# Binding the Strands of a Spore Coat Protein with a Nanobody

A binding site made largely of β-strands poses a mixed chemical problem. Exposed backbone groups need precisely placed hydrogen-bond partners, while the side chains around them range from hydrophobic to charged, so a binder must cover nonpolar surface without leaving polar groups buried and unpaired. The target here, a spore coat protein from Alicyclobacillaceae, presented such a site to a 113-residue nanobody.

Target sequence: MLEGCTMTPSEGHDVSIRGRKNIEVTGVSSVESFDVNQFSLITSGGPLAIRGTNLHMKHLDLEEGVVVIEGTLSSLDYTVDGKNSKKSLAKRLLR

Starting nanobody: DVQLQASGGGSVQAGGSLRLSCVASQNILRLGFMGWYRQVPGSQRERVALIHRDSKDYAGSVEGRFTISRDNAKNSIYLQMNNLKPEDSAVYYCRAQGKRDYWGQGTQVTVSS

Predicted starting complex, target first:
Amino acid sequence: MLEGCTMTPSEGHDVSIRGRKNIEVTGVSSVESFDVNQFSLITSGGPLAIRGTNLHMKHLDLEEGVVVIEGTLSSLDYTVDGKNSKKSLAKRLLR
Amino acid sequence: DVQLQASGGGSVQAGGSLRLSCVASQNILRLGFMGWYRQVPGSQRERVALIHRDSKDYAGSVEGRFTISRDNAKNSIYLQMNNLKPEDSAVYYCRAQGKRDYWGQGTQVTVSS
């Protein structure tokens, strides 16, 4: 039994896709932007762009880190997690 | 501890317009997502519109007719509802959703044909 031994909620990132129409994302720490064609999320699995058409936020629970998106899914793109946002910002300023 | 006060409901004929207001008792920049939900008796509350930073989301049934906006200086969000239809009749609630979830009272919108 593993009850109470797992104390790392940031590791619980999953994406569930039902019928290409319902996308449930867990492990979400923030929603950076969204519109009918794209959601940009920060997850414990890294930054994630969800692209499609007629995308809408069906459910949002940042206490549990859950976002549910309805619409027609085209693609999922995990942007480079290893870019380290702090380093990337510094490189842009120093260029 | 956060209070949300919705107002601006009323009765209009189909095709008319109403503007709802929701005033928060705290700085709305710290409240996370803000939005409007509506409920008809016997149904669950349904999302109408959300706003966060520069992003907005609308339910398909109101797309192109409703506009959510925010005025940070007044700690307020608004819902401009144009071309109203009888199916838009409901109690409208504002919501702030971030680390905690806050609901306002309701304001009734009634659209007669």

All structures and outcomes below were computed, and remain plausible predictions untested by measurement. Residues are numbered sequentially along each chain, not by an antibody scheme.

In the starting model, all three binding loops of the nanobody (CDR1 to CDR3) took part. Its Phe33 lay against a hydrophobic patch, while its Arg47, Ser55, Asp57 and Gln97 formed hydrogen bonds to the target backbone.

## 1. F33L/R100M

Under F33L/R100M, predicted affinity for the target fell below that of the starting design. Phe33 in CDR1 had rested against target Val31, Phe34, Met57, Leu60 and Leu62, whereas Arg100 in CDR3 only grazed target Glu63. The candidate could not be placed reliably on the target. Loss of the broad aromatic ring seemed the likelier cause, although the pair did not isolate it, and neither mutation was kept.

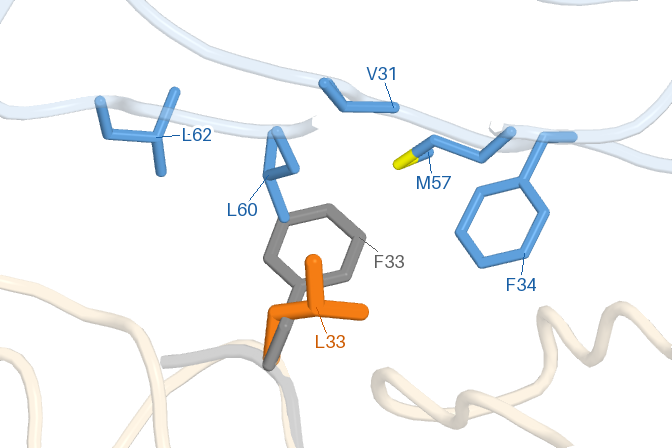
F33L laid onto the earlier pose near target Val31, Phe34, Met57, Leu60 and Leu62, with the old side chain gray, the new one orange and target residues blue. Dashes in these pictures mark polar contacts in a single prediction; the text counts only contacts that most of the models share.

## 2. K56S/D57N

With K56S/D57N, modelled affinity diminished versus the starting design, which remained the best so far. In CDR2, Lys56 had scarcely reached target Phe34, but Asp57 had contacted target Phe34 and His56, hydrogen-bonding to the latter and to the Met57 backbone. No dependable binding mode emerged. Asparagine preserves the shape of aspartate, so the lost charge or altered hydrogen bonding may have mattered, though the lysine replacement could also have contributed.

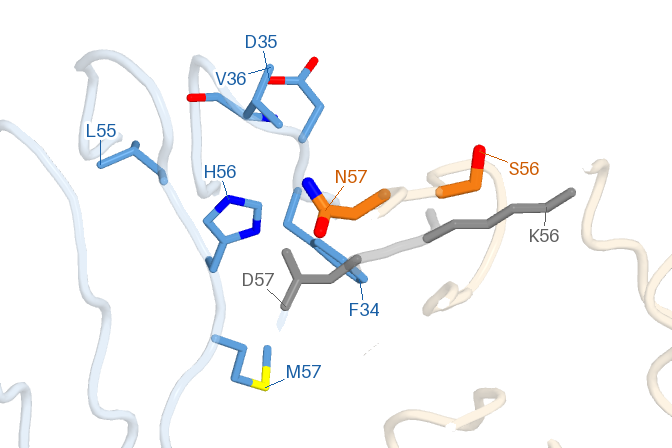
K56S/D57N with target Phe34, His56, Met57 and neighbouring residues.

## 3. S55F/Q97V

The S55F/Q97V candidate, set against the starting design, was predicted to be a far weaker binder and was discarded. Ser55 in CDR2 had hydrogen-bonded to the backbone of target Phe34, and Gln97 in CDR3 to that of target Leu60. Neither replacement has a side chain able to make such a bond, which may explain why the candidate found no well-defined position.

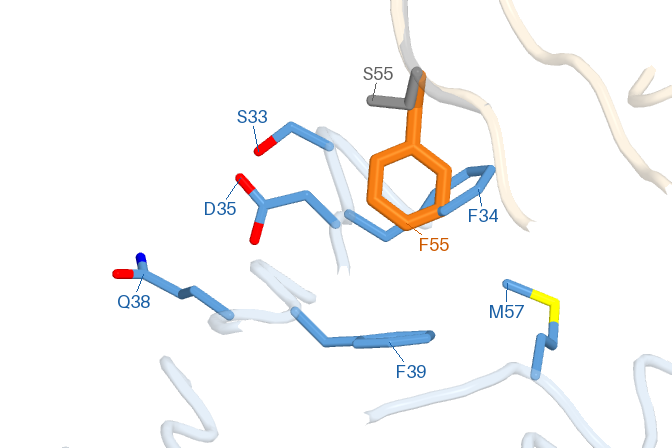
S55F laid onto the earlier pose, with target residues including Ser33, Phe34 and Asp35.

## 4. G98T

The outcome of G98T was a predicted gain in binding, and this candidate became the best design so far. Gly98 in CDR3 had brushed target Leu62, and threonine made similarly faint contact with target His59, Leu60 and Asp61. The nanobody as a whole shifted, however. Its Phe33 left target Val31, Phe34 and Leu62 and gained Lys58 and His59, while its framework Arg47 came against target His56. Threonine restricts the backbone much more than glycine, so the benefit may have arisen from loop shape and the new seating.

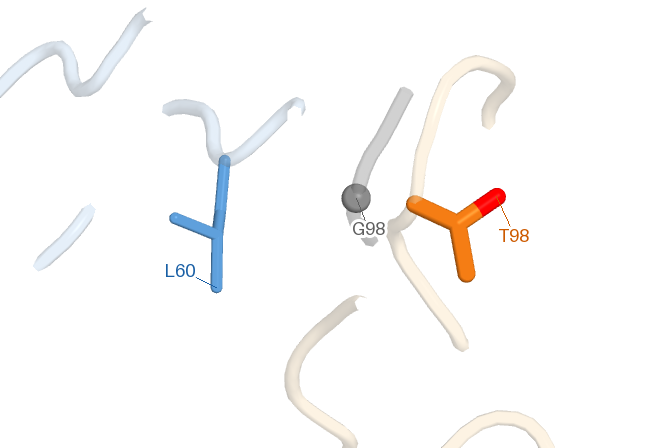
G98T beside target Leu60, with the old binder laid onto the new pose.

## 5. Q97D

Under Q97D, computed affinity rose, and the mutation was carried forward with G98T. In the shifted complex, binder Gln97 had hydrogen-bonded to target His59 and the Leu60 backbone. The shorter aspartate kept these bonds while giving up packing against Leu60, and a main-chain hydrogen bond appeared between binder Leu31 and target Leu62. A carboxylate is a good partner for histidine, and the shorter reach perhaps allowed CDR1 to settle against the target.

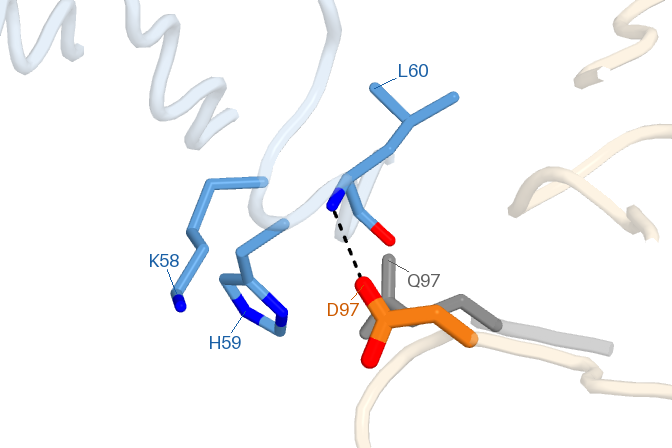
Q97D with target Lys58, His59 and Leu60.

## 6. H52L/K99H

With H52L/K99H, predicted affinity diminished sharply versus the best design so far, and the pair was dropped. His52 in CDR2 had contacted target Val31, Phe34, Met57 and Leu60, of which leucine retained only Val31 and Phe34. In CDR3, the salt bridge from Lys99 to target Glu63 gave way to a histidine that touched and hydrogen-bonded to target Asp61. Binder Leu31 also lost its bond to target Leu62, and binder Arg53 its salt bridge to target Glu32. This candidate alone could not apportion the effect.

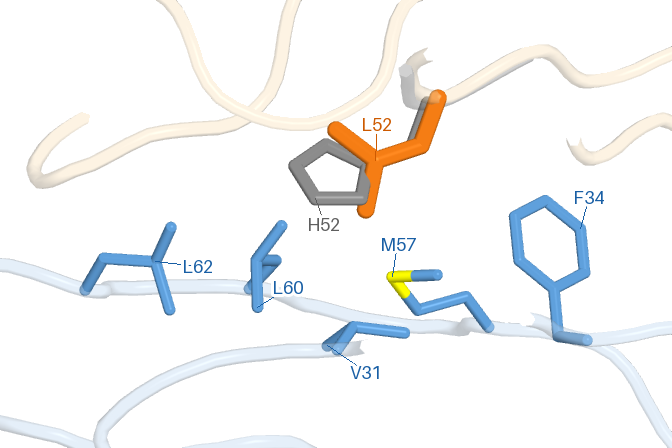
H52L with target Val31, Phe34, Met57, Leu60 and Leu62.

## 7. H52L

The H52L candidate, set against the best design so far, was a far weaker binder in the model and was not retained. Leu52 again failed to reach target Met57 and Leu60, and the same bonds from binder Leu31 and Arg53 disappeared. New contact between binder Leu50 and target Phe34 did not compensate. This mutation thus sufficed for a large loss, suggesting that the flat histidine ring fitted the hydrophobic patch better than a more hydrophobic but branched side chain.

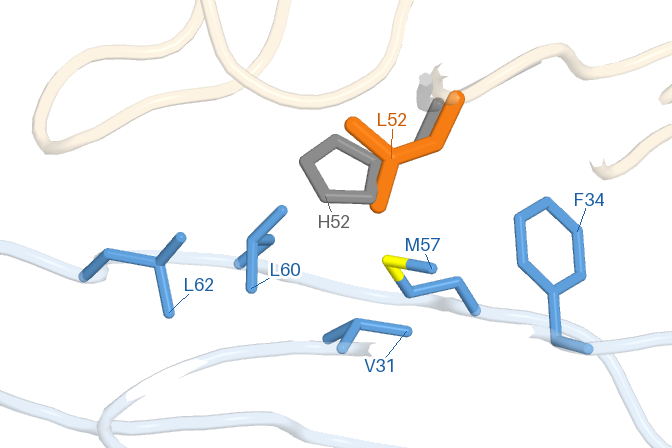
H52L alone, among target Val31, Phe34, Met57, Leu60 and Leu62.

## 8. S55D

The outcome of S55D was a large predicted loss of binding, so serine stayed. Binder Ser55 had fitted against target Ser33 and Phe34 while bonding to the Phe34 backbone, and with aspartate no reliable complex was obtained. A carboxylate is bulkier than a hydroxyl, cannot donate a hydrogen bond and is costly to bury, any of which could have been responsible.

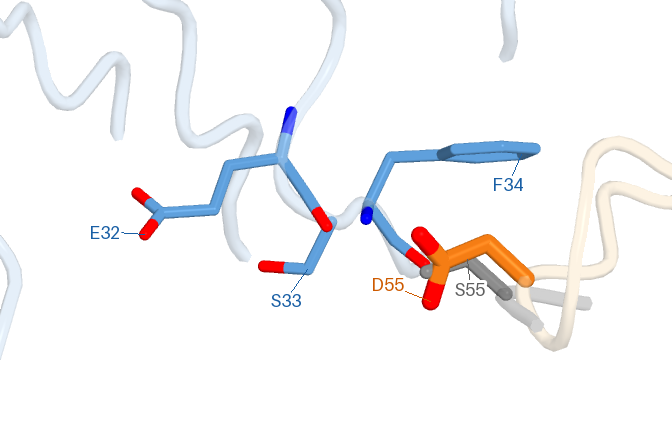
S55D with target Glu32, Ser33 and Phe34.

## 9. S55Y

Under S55Y, expected affinity fell steeply, and serine was again kept. The candidate's placement was too uncertain to assign contacts. Tyrosine retains a hydroxyl but carries it beyond a large ring, probably too far out to reproduce the bond to the backbone of target Phe34. Together with the aspartate and phenylalanine candidates, this suggested that binder position 55 required a small polar side chain.

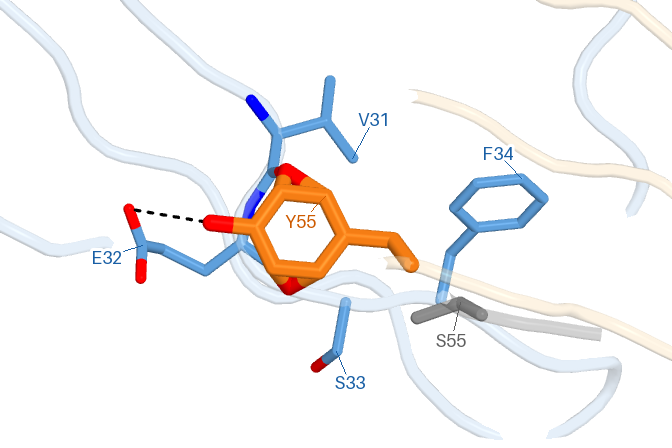
S55Y with target Val31, Glu32, Ser33 and Phe34.

## 10. R30D/K99H

With R30D/K99H, modelled affinity diminished versus the best design so far, and neither mutation was adopted. Position 30 in CDR1 only skimmed target Leu62, whether as arginine or aspartate. Binder His99 lacked the lysine's salt bridge to target Glu63 and made only marginal contact with Asp61. The lost charge pair was the more evident explanation, although an effect of R30D could not be excluded.

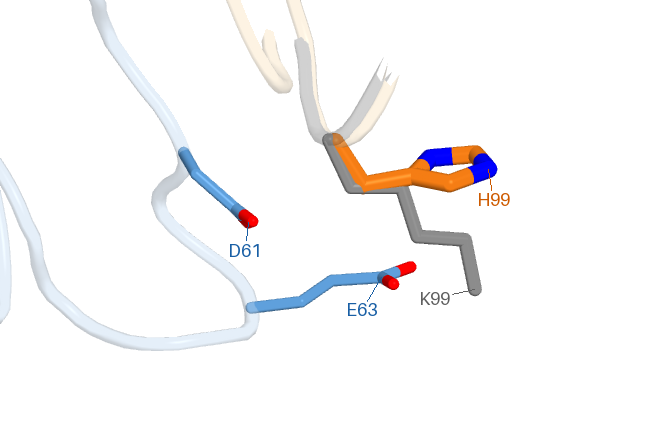
K99H with target Asp61 and Glu63.

## 11. D57G

The D57G candidate was predicted to be a far weaker binder than the best design so far and was set aside. At this stage binder Asp57 lay against target Phe34, and without its side chain the nanobody had no convincing binding mode. Glycine may have both removed that contact and loosened CDR2, which also carried His52 and Ser55.

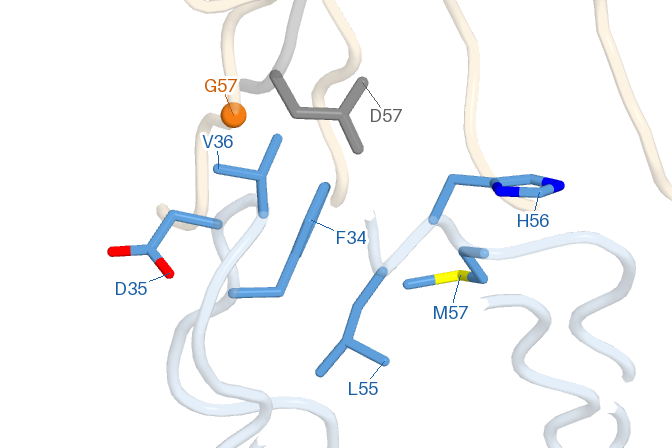
D57G with target Phe34, Asp35, His56 and surrounding residues.

## 12. D57T/D97H

The outcome of D57T/D97H was a large loss of computed binding, and both aspartates were retained. Binder Thr57 preserved contact with target Phe34 and added Asp35. Binder His97 still touched and hydrogen-bonded to target His59 but lost the bond to the Leu60 backbone, and the link from binder Leu31 to target Leu62 also vanished. Poorer backbone recognition was a plausible cause, though neither mutation was examined alone.

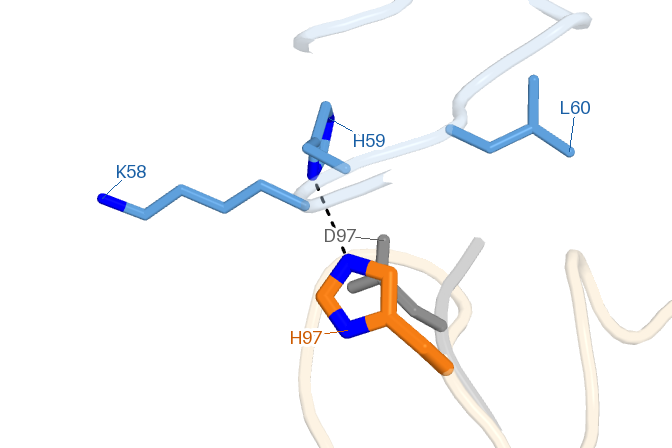
D97H with target Lys58, His59 and Leu60.

## 13. K99H

Under K99H alone, predicted affinity went down, and lysine was kept. Its salt bridge to target Glu63 was replaced by glancing contacts with target His59 and Asp61, and binder Leu31 lost its main-chain bond to target Leu62. Histidine is shorter than lysine and mostly uncharged at neutral pH, so it was probably a poor partner for this acidic stretch, consistent with both paired candidates that contained it.

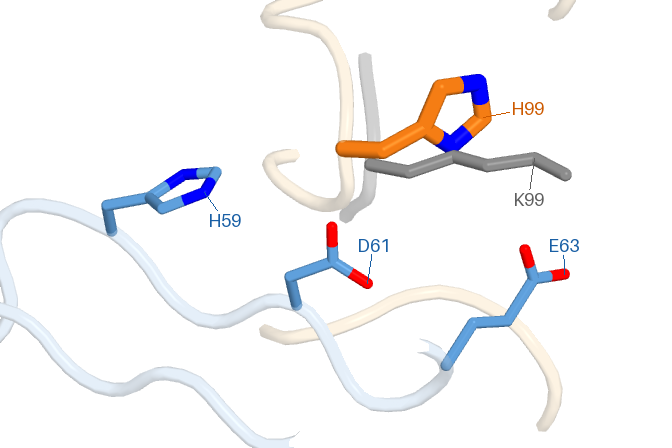
K99H with target His59, Asp61 and Glu63.

## 14. F33L

With F33L, computed affinity diminished versus the best design so far, which stayed unchanged. Binder Phe33 had spanned target Met57, Lys58, His59 and Leu60, whereas leucine reached only Met57 and Leu60. Binder Leu50 lost contact with target Met57, and the bond from binder Leu31 to target Leu62 was again absent. As at position 52, a ring appeared to cover the surface better than leucine.

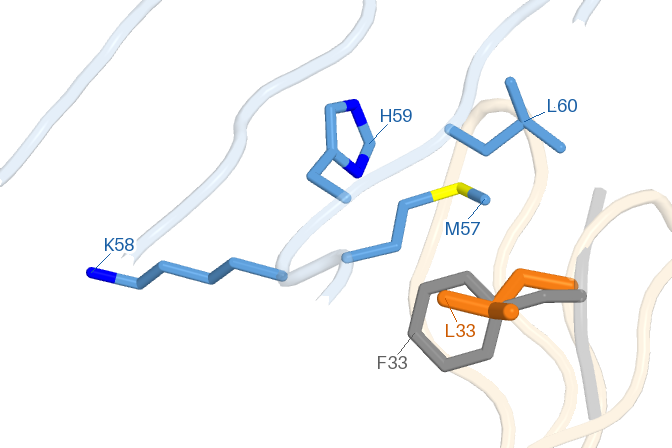
F33L with target Met57, Lys58, His59 and Leu60.

## 15. L31Q/L50P

The L31Q/L50P candidate, set against the best design so far, was a stronger predicted binder, and both mutations were carried forward. Gln31 in CDR1 preserved the main-chain bond to target Leu62, but its packing moved from Leu62 to Glu63, a reasonable neighbour for a polar amide. In CDR2, Leu50 had touched target Met57, whereas proline made no persistent contact.

Elsewhere, binder Asp57 gained a hydrogen bond to target His56, and the backbone of binder Thr98 gained one to target His59, although binder His52 lost contact with target Phe34. The added polar bonds may have outweighed the lost packing, but the gain could not be assigned to either mutation.

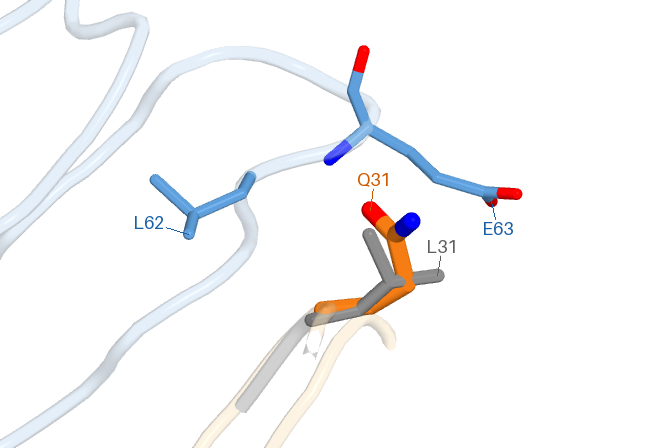
L31Q with target Leu62 and Glu63.

## 16. R95L

The outcome of R95L was a large predicted loss of binding, and arginine was retained. Arg95 in CDR3 had hydrogen-bonded to the backbone of target Lys58, and the leucine candidate could not be positioned with any certainty. Leucine lacks both the reach and the hydrogen-bond donors of arginine, so it presumably removed an anchor to the strand.

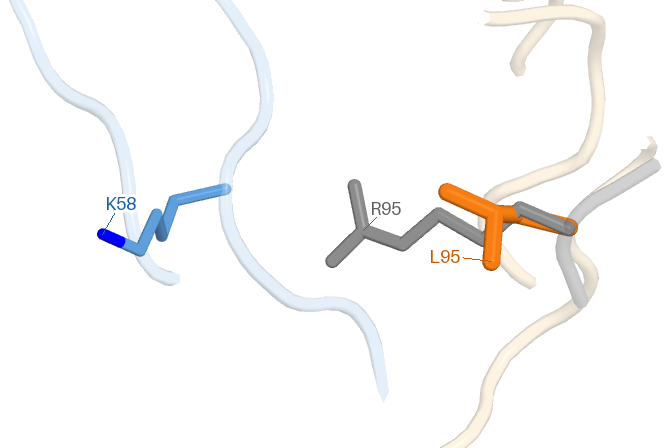
R95L laid onto the earlier pose beside target Lys58.

## 17. R30L

Under R30L, modelled affinity held about steady, and the mutation was not adopted. Arginine and leucine at this CDR1 position both made only slight contact with target Leu62. Tolerance of so different a side chain was consistent with a location at the rim of the interface.

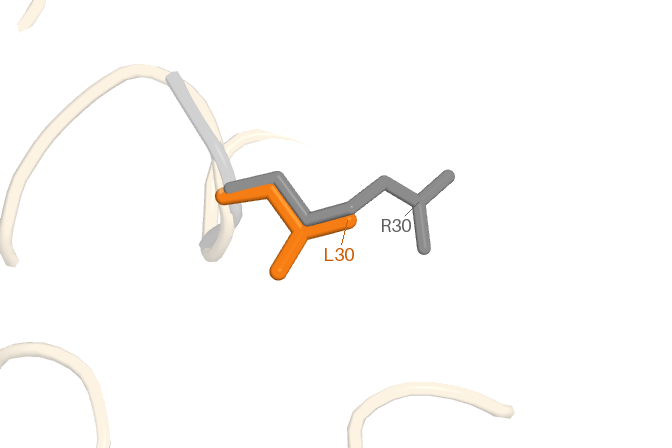
R30L, with no target residue close enough to be drawn.

## The final design and what the target favoured

The best design overall was candidate 15, which carried L31Q/L50P/Q97D/G98T. It was predicted to bind far better than the starting nanobody, and its interface was modelled with confidence.

Final sequence: DVQLQASGGGSVQAGGSLRLSCVASQNILRQGFMGWYRQVPGSQRERVAPIHRDSKDYAGSVEGRFTISRDNAKNSIYLQMNNLKPEDSAVYYCRADTKRDYWGQGTQVTVSS

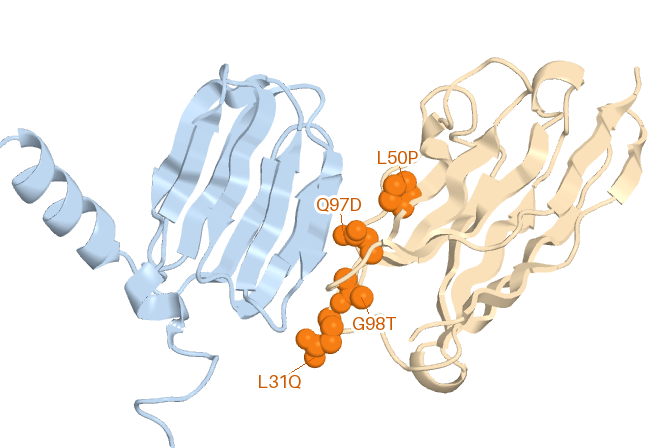
The whole final complex, with the target pale blue, the binder pale orange and side chains that differ from the start as orange spheres.

The predictions favoured a binder that engaged the target backbone. Small, polar Ser55 bonded to the main chain of target Phe34, the long donor Arg95 to that of target Lys58, and the short, acidic Asp97 to that of target Leu60, as well as to His59. The main-chain bond from binder position 31 to target Leu62 was lost in several candidates with lower predicted affinity.

Rings were preferred for packing, with binder Phe33 along target Met57 to Leu60 and binder His52 against target Val31 and Leu60. The models also favoured binder Asp57 beside target Phe34 and His56, threonine over glycine at binder position 98, and Gln31 with Pro50 as a pair. Positive binder residues appeared to suit the acidic flanks: Arg53 paired with target Glu32, and Lys99 outperformed histidine, although its salt bridge was not among the final contacts.

The predictions argued against bulk or negative charge at binder position 55, leucine at 33, 52 or 95, and glycine at 57. Added hydrophobicity did not substitute for a well-fitted ring or a hydrogen bond to the target backbone.